Side-chain replacements in an antibody Fv modelled against a Desulfocapsaceae glutaredoxin family protein

The target was a glutaredoxin family protein from Desulfocapsaceae, with this sequence: MKITLYKSALCPRCHFARKSLNELLADRDDIELEVVDILTSPARTLRDGVKLIPAIKAGDKKLSGVYLNKNDIAIFLEDAARG

The starting antibody Fv, numbered sequentially along each chain, was: VH: EVKLHQSGAELVNPGASVKISCKAPGYTFNQSGMEWVKQRPGHGLEWIGEIFPSNDDTNYNEKFKDKATFTADTSSNTAYMQLSSLTSDDSAVYYCAKLGLGYWGQGTTVTVSS VL: DIELTQSPSSMYASLGERVTITCKASQDIDILVNWFQQKPGKSPKTLIYHADKLMDGVPSRFSGSGSGQDYSLIISSLEFEDMGIYYCLQQYALPWTFGGGTKLELK

Computed backbone of the complex, before any changes:
Amino acid sequence: MKITLYKSALCPRCHFARKSLNELLADRDDIELEVVDILTSPARTLRDGVKLIPAIKAGDKKLSGVYLNKNDIAIFLEDAARG
Amino acid sequence: EVKLHQSGAELVNPGASVKISCKAPGYTFNQSGMEWVKQRPGHGLEWIGEIFPSNDDTNYNEKFKDKATFTADTSSNTAYMQLSSLTSDDSAVYYCAKLGLGYWGQGTTVTVSS
Amino acid sequence: DIELTQSPSSMYASLGERVTITCKASQDIDILVNWFQQKPGKSPKTLIYHADKLMDGVPSRFSGSGSGQDYSLIISSLEFEDMGIYYCLQQYALPWTFGGGTKLELK
């Protein structure tokens, strides 16, 4: 399963989201993480429908918000794995 | 190059209100929060708070919660800060910034007449 | 609130000198510290983000380091255009807070 994190370099909340993802994916070799910077990849970001960072995309499912805590991300990953 | 454009300097009477505007590039306006920062001699830089234009979520520094009100207009890519009940302590330069992108406005000087 | 203590509050330095400015946080802030330069009459300019990452277009004589509570901004060889006030900012916990600033003047 492929997961994409959308971020900017200086975004502090993106830092916490990436840290949570790294912890949750530490034992998951079935999940590939890709990181997209919204300033260096604006066309990709717009095409993927990302409106607020941090954002996580898995297939057609997206999770975004001002605060993405580890539990919210874990629930999203489980939902995406089932779908 | 300045990415954020602020409204011009204000000279105002005590007790009045002022509304400072900050215009951003359309692509980035909704993607991240807009921060507001106060600077006076002797007080350095103080974070007033932030607004997220995509959902109007706000966080205020407790020190400023009764002084500042944030709004955003996504149709014009413009954020606003209103300062109310102005006193001489409110005389300062006010910046908008998208700290998560490294953008700063040019600053807006507010002078409250004595 | 998280306090950031900058040292020194002001300093004089000579061209070519190595300059170190420190920022100590009242708690661990997990590298979520940024450094800004402000010249008289100008907006702050972001130099370093997340402790040690250099913004595009910032001269390589600037660097940052640190972890936990202790962070530094380093200018390896001072140039005339480096005069101004330097601030650190933490973005680990609300409210965001700035250090008190360090005024850097030519000796």

All structures and binding outcomes described here were computed, and none was measured.

The first design combined heavy-chain G102M with light-chain Q91Y. The glycine had grazed target L10, and the glutamine had packed against target P12. Together, the replacements were predicted to weaken binding greatly, and the starting Fv remained the parent sequence. The complex could not be modelled with confidence. Added bulk may have crowded the interface, but neither replacement could be blamed individually.

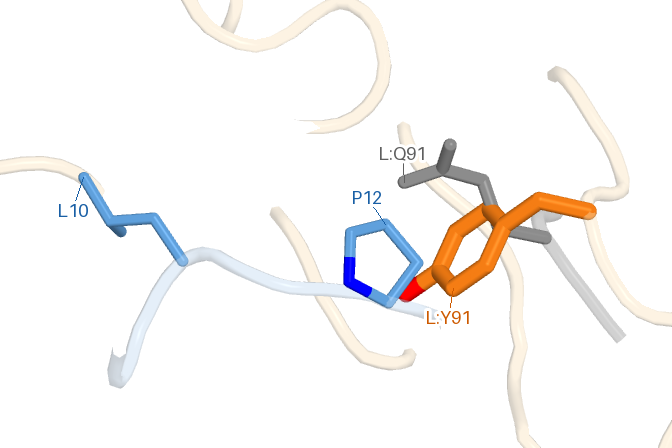
Light-chain Q91Y is shown with target L10 and P12, with the old side chain gray, the new one orange and target residues blue. Each close-up shows one of several predicted models, with close polar atoms joined by dashes; the text counts only contacts that most of the models share.

Heavy-chain G100M replaced a CDR-H3 glycine whose backbone hydrogen-bonded to target S8. It was expected to hurt badly and was dropped. Methionine kept that bond and reached target C11, P12 and I53, but heavy-chain F52 lost its packing on target R13. The long nonpolar side chain may have fitted only at the expense of neighbouring contacts.

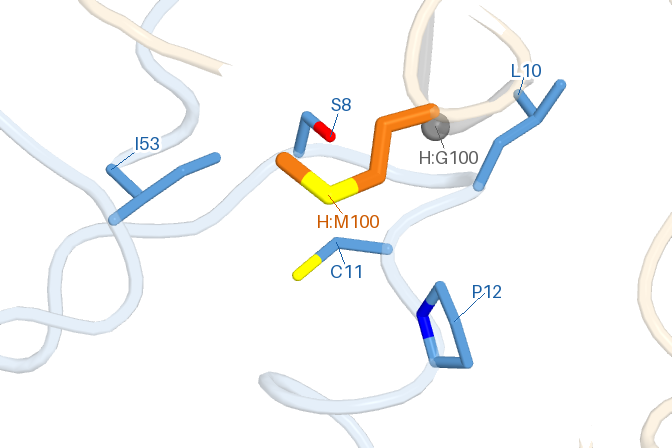
Heavy-chain G100M is shown with target S8, L10, C11, P12 and I53.

In heavy-chain S54N, the original CDR-H2 serine had only brushed target K51 and L52. Predicted binding was essentially unchanged, so the parent sequence stood. Asparagine packed against target L52, a contact that apparently added little.

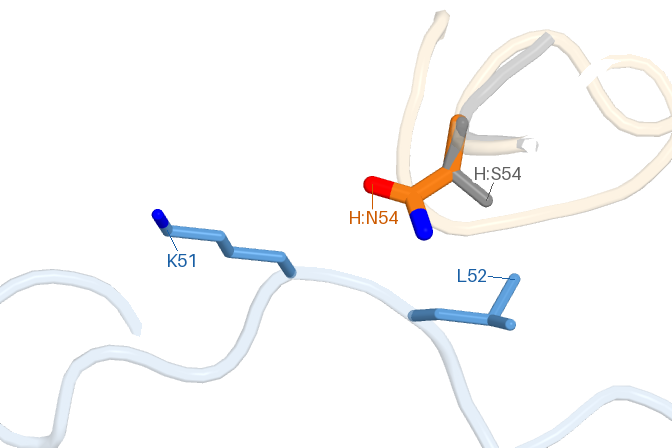
Heavy-chain S54N is shown with target K51 and L52.

Heavy-chain G33P altered a CDR-H1 glycine that had no consistent contact with the target. This design was predicted to strengthen binding and became the parent sequence. Proline made only light contact with target R13, which lost both its salt bridge to heavy-chain E50 and its packing with light-chain W96. These contacts did not explain the gain, although proline may have helped by restricting the loop's backbone.

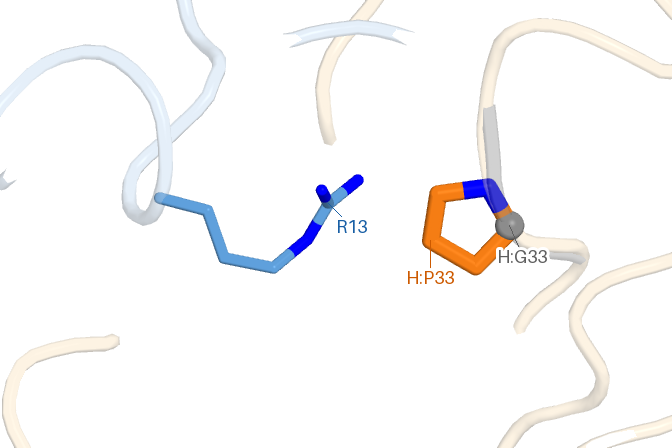
Heavy-chain G33P is shown with target R13.

Light-chain W96L exchanged a CDR-L3 tryptophan that by then only skimmed target P12. A large loss of binding was predicted, and tryptophan was retained. Leucine made no lasting target contact. So small a change in contacts hardly accounted for the result; the large ring may instead have supported the loops where the heavy and light chains meet.

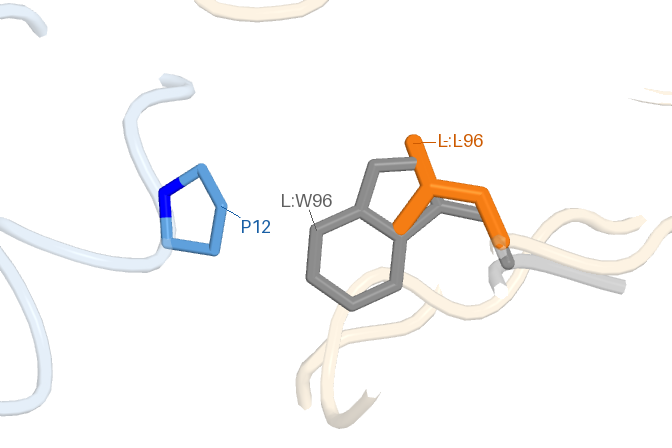
Light-chain W96L is shown with target P12.

Heavy-chain G100N returned to the glycine that bonded through its backbone to target S8. The replacement was predicted to diminish binding and was not kept. Asparagine preserved the bond and packed on target C11, while heavy-chain E50 regained its salt bridge with target R13. The contacts thus offered no explanation, though fitting a side chain here may have carried a cost that a neutral amide could not repay.

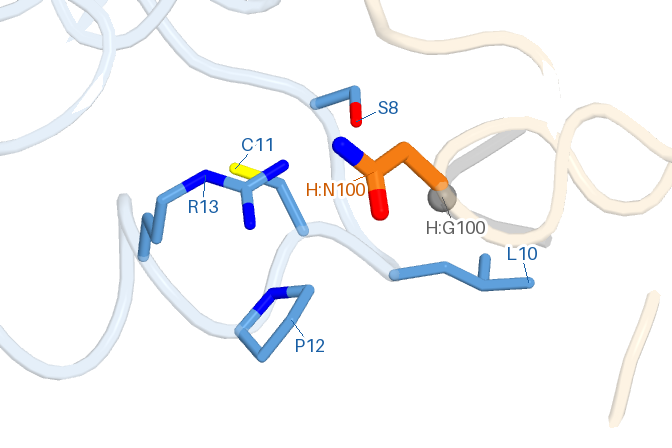
Heavy-chain G100N is shown with target S8, L10, C11, P12 and R13.

The next design paired two heavy-chain replacements, D57K/G100D. The aspartate at 57 had lightly touched target V66 and Y67, and the glycine still held its backbone bond to target S8. The pair was expected to help, and both entered the parent sequence. Lysine packed on target V66, although heavy-chain N59 lost its hydrogen bond to target Y67. The new aspartate kept the S8 bond, packed on target C11 and formed a salt bridge with target R13. Charge pairing could explain why this design fared better than those with methionine or the similarly sized asparagine at 100, but the contribution of D57K was never separated.

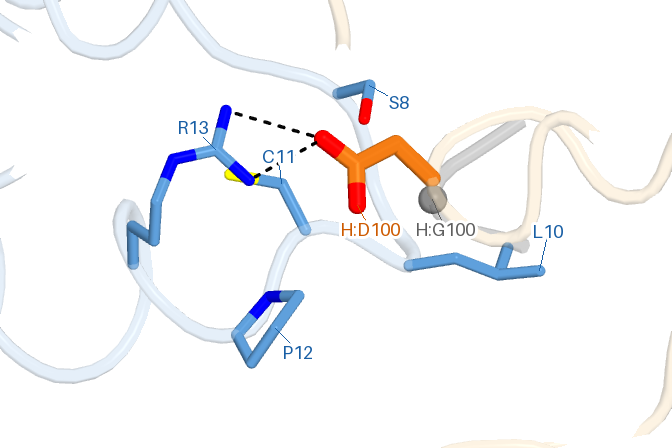
Heavy-chain G100D is shown with target S8, L10, C11, P12 and R13.

Heavy-chain Q31L replaced a CDR-H1 glutamine that packed on target I38 and K51, hydrogen-bonded to the backbone of target V50, and shared a backbone-to-backbone bond with target I53. The prediction was a boost in binding, and leucine was carried forward. It kept the packing and the I53 bond, and traded the hydrogen bond to V50 for packing against that residue. This largely nonpolar patch probably suited a hydrocarbon side chain better than an amide.

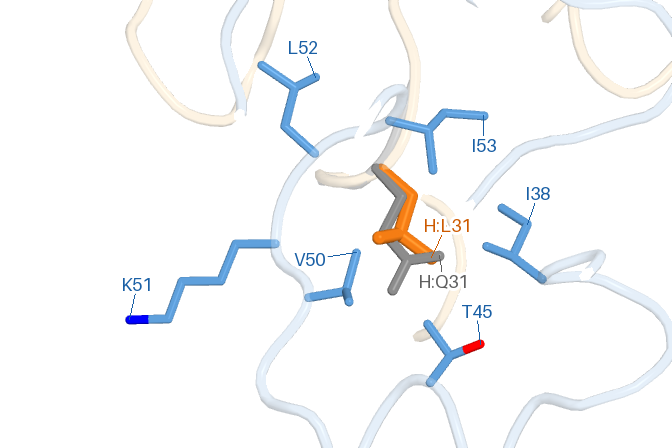
Heavy-chain Q31L is shown with target I38, T45, V50, K51, L52 and I53.

Heavy-chain L31T then changed that leucine, which lay against target I38, V50 and K51. Threonine was predicted to weaken binding, so leucine stayed. The K51 contact and the backbone bond to target I53 survived, but packing on I38 and V50 disappeared. Taken with glutamine, this suggested that the site rewarded both reach and hydrophobicity.

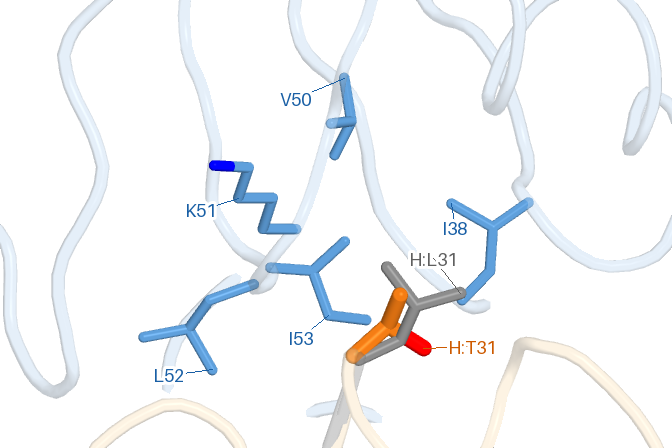
Heavy-chain L31T is shown with target I38, V50, K51, L52 and I53.

Light-chain Q91K altered the CDR-L3 glutamine resting on target P12. It was expected to hurt and was set aside. Lysine still packed on P12, but light-chain H50 lost its hydrogen bond to the backbone of target L10. A longer, charged side chain may have disturbed the close fit around this part of the target.

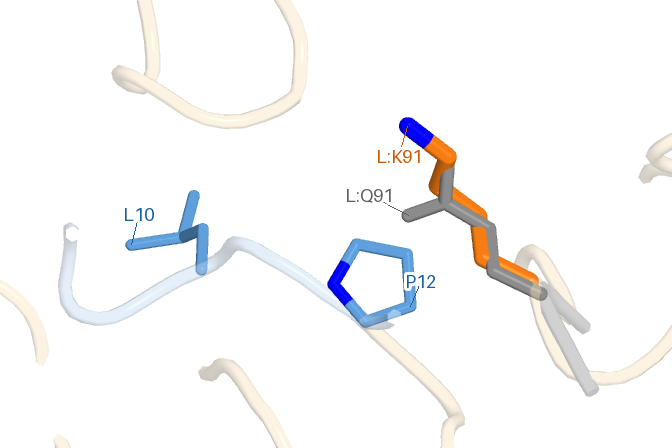
Light-chain Q91K is shown with target L10 and P12.

In heavy-chain S54Y/L99M, the serine had been in slight contact with target K51 and L52, and the leucine with target L10. Binding was predicted to stay about level, and neither replacement was adopted. Tyrosine packed on K51 and L52, while heavy-chain F52 lost the packing it had by then made on L52. Methionine, like leucine, merely grazed L10.

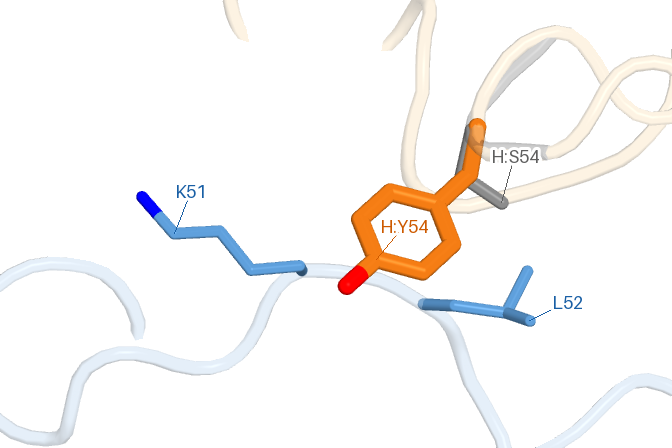
Heavy-chain S54Y, from the paired design, is shown with target K51 and L52.

Heavy-chain S54Y was also tried alone, replacing the same serine beside target K51 and L52. It too was expected neither to help nor to hurt appreciably, leaving the parent sequence in place. Tyrosine again packed on both residues while heavy-chain F52 lost L52, so one aromatic contact may simply have substituted for another. The comparison implied that L99M had mattered little.

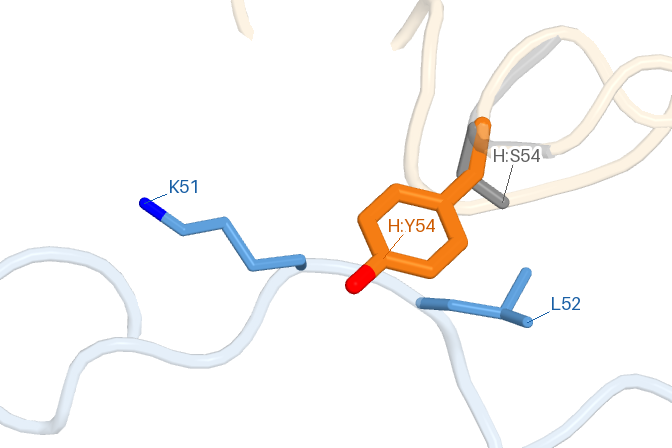
Heavy-chain S54Y, as a single replacement, is shown with target K51 and L52.

Light-chain L32V shortened a CDR-L1 leucine that packed on target P12, H15 and F16, all in a helix. Little change in binding was predicted, and leucine was kept. Valine packed only on F16, and light-chain H50 lost its bond to the backbone of target L10. The tolerance of these losses was unexplained, unless nonpolar contact with F16 was the position's main contribution.

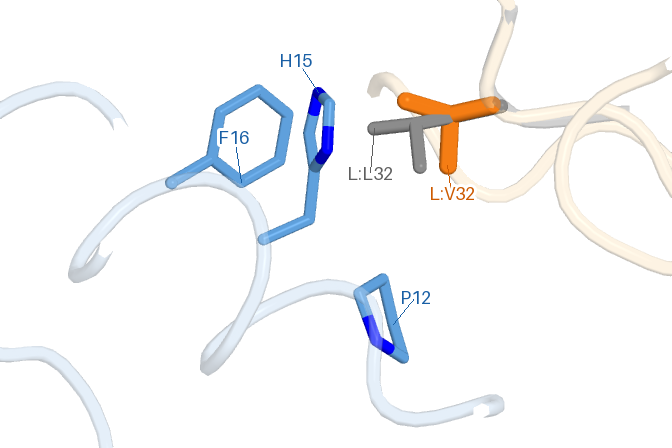
Light-chain L32V is shown with target P12, H15 and F16.

Heavy-chain Y103F removed the hydroxyl from a CDR-H3 tyrosine in marginal contact with target L39. Predicted binding held roughly steady, and the parent sequence was unchanged. Phenylalanine touched L39 just as lightly, suggesting that the hydroxyl contributed little.

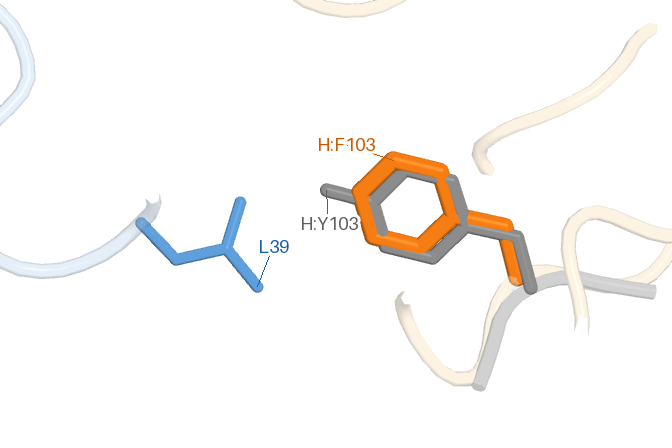
Heavy-chain Y103F is shown with target L39.

Another design joined heavy-chain Y27W with light-chain L32F. The tyrosine had hydrogen-bonded to the backbone of target I38 and packed on target I38, P42, T45 and L46; the leucine had covered target P12, H15 and F16. The combination was predicted to diminish binding and was discarded. Tryptophan packed on target L39, P42 and L46 without the hydrogen bond, while phenylalanine kept leucine's partners. Light-chain D30 lost its hydrogen bond to target H15 and its salt bridge with target K19, and heavy-chain F52 lost target L52. The larger rings may have displaced polar contacts, although their effects could not be separated.

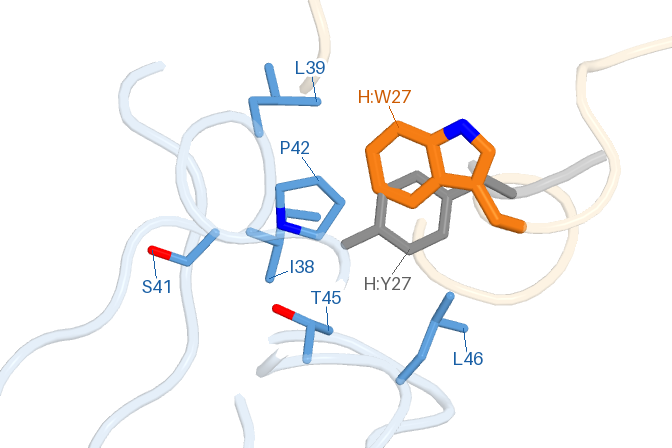
Heavy-chain Y27W is shown with target I38, L39, S41, P42, T45 and L46.

Heavy-chain S32K was combined with light-chain L32S. The original serine had just reached target L52, whereas the leucine had packed on target P12, H15 and F16. This design was expected to hurt severely and was not carried forward. Lysine packed on target C11 and I53, and the new serine only brushed H15 and F16. Target R13 switched its salt bridge from heavy-chain D100 to heavy-chain E50, while light-chain D30 and H50 lost their hydrogen bonds to target H15 and L10, respectively. A positive charge near R13, the loss of nonpolar cover on the helix, or both could have been responsible.

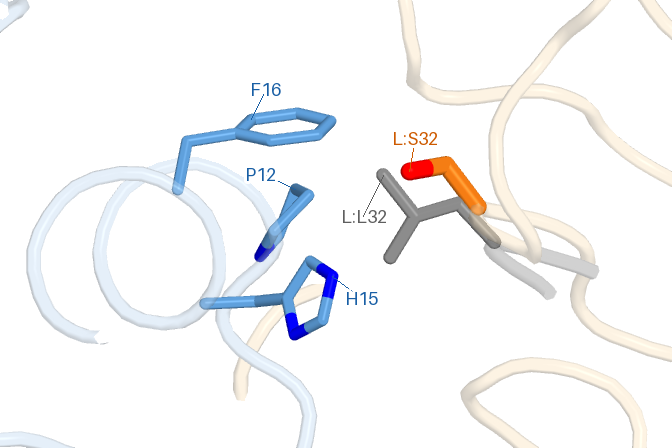
Light-chain L32S is shown with target P12, H15 and F16.

The best design overall carried heavy-chain Q31L/G33P/D57K/G100D and the original light chain. It was predicted to bind far more strongly than the starting Fv, with a confidently modelled interface.

Its sequence was: VH: EVKLHQSGAELVNPGASVKISCKAPGYTFNLSPMEWVKQRPGHGLEWIGEIFPSNDKTNYNEKFKDKATFTADTSSNTAYMQLSSLTSDDSAVYYCAKLDLGYWGQGTTVTVSS VL: DIELTQSPSSMYASLGERVTITCKASQDIDILVNWFQQKPGKSPKTLIYHADKLMDGVPSRFSGSGSGQDYSLIISSLEFEDMGIYYCLQQYALPWTFGGGTKLELK

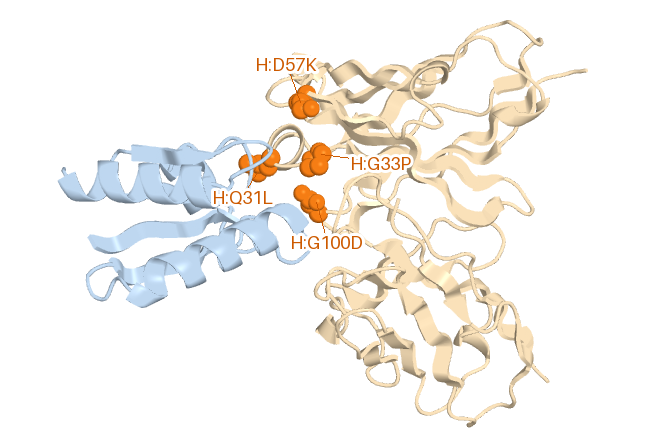
The whole final complex is shown with the target pale blue, the binder pale orange and side chains differing from the start as orange spheres.

The predictions favored a leucine-like side chain at heavy-chain 31 against target I38, V50 and K51, and proline at heavy-chain 33, which packed on target R13 in the final model. They also favored aspartate at heavy-chain 100, bonding to target S8 and pairing with R13, together with lysine at heavy-chain 57 on target V66. Heavy-chain Y27, F52 and L101 supplied further aromatic and aliphatic packing. In the light chain, D30 provided an acidic partner for target H15 and K19, leucine or valine at 32 covered target F16 alongside Y92, and Y49, H50 and M55 met target L10. Light-chain Q91 and W96 were best left in place, while the replacements at heavy-chain 54, 99 and 103 made little difference.

The predictions disfavored methionine or asparagine at heavy-chain 100, threonine at heavy-chain 31, lysine at light-chain 91 and leucine at light-chain 96. They also went against the pairs that enlarged heavy-chain 102 with light-chain 91, enlarged heavy-chain 27 with light-chain 32, or combined lysine at heavy-chain 32 with serine at light-chain 32. Overall, they favored nonpolar side chains sized to the target's hydrophobic patches and a negative charge near its R13, while extra contacts alone brought no reliable gain.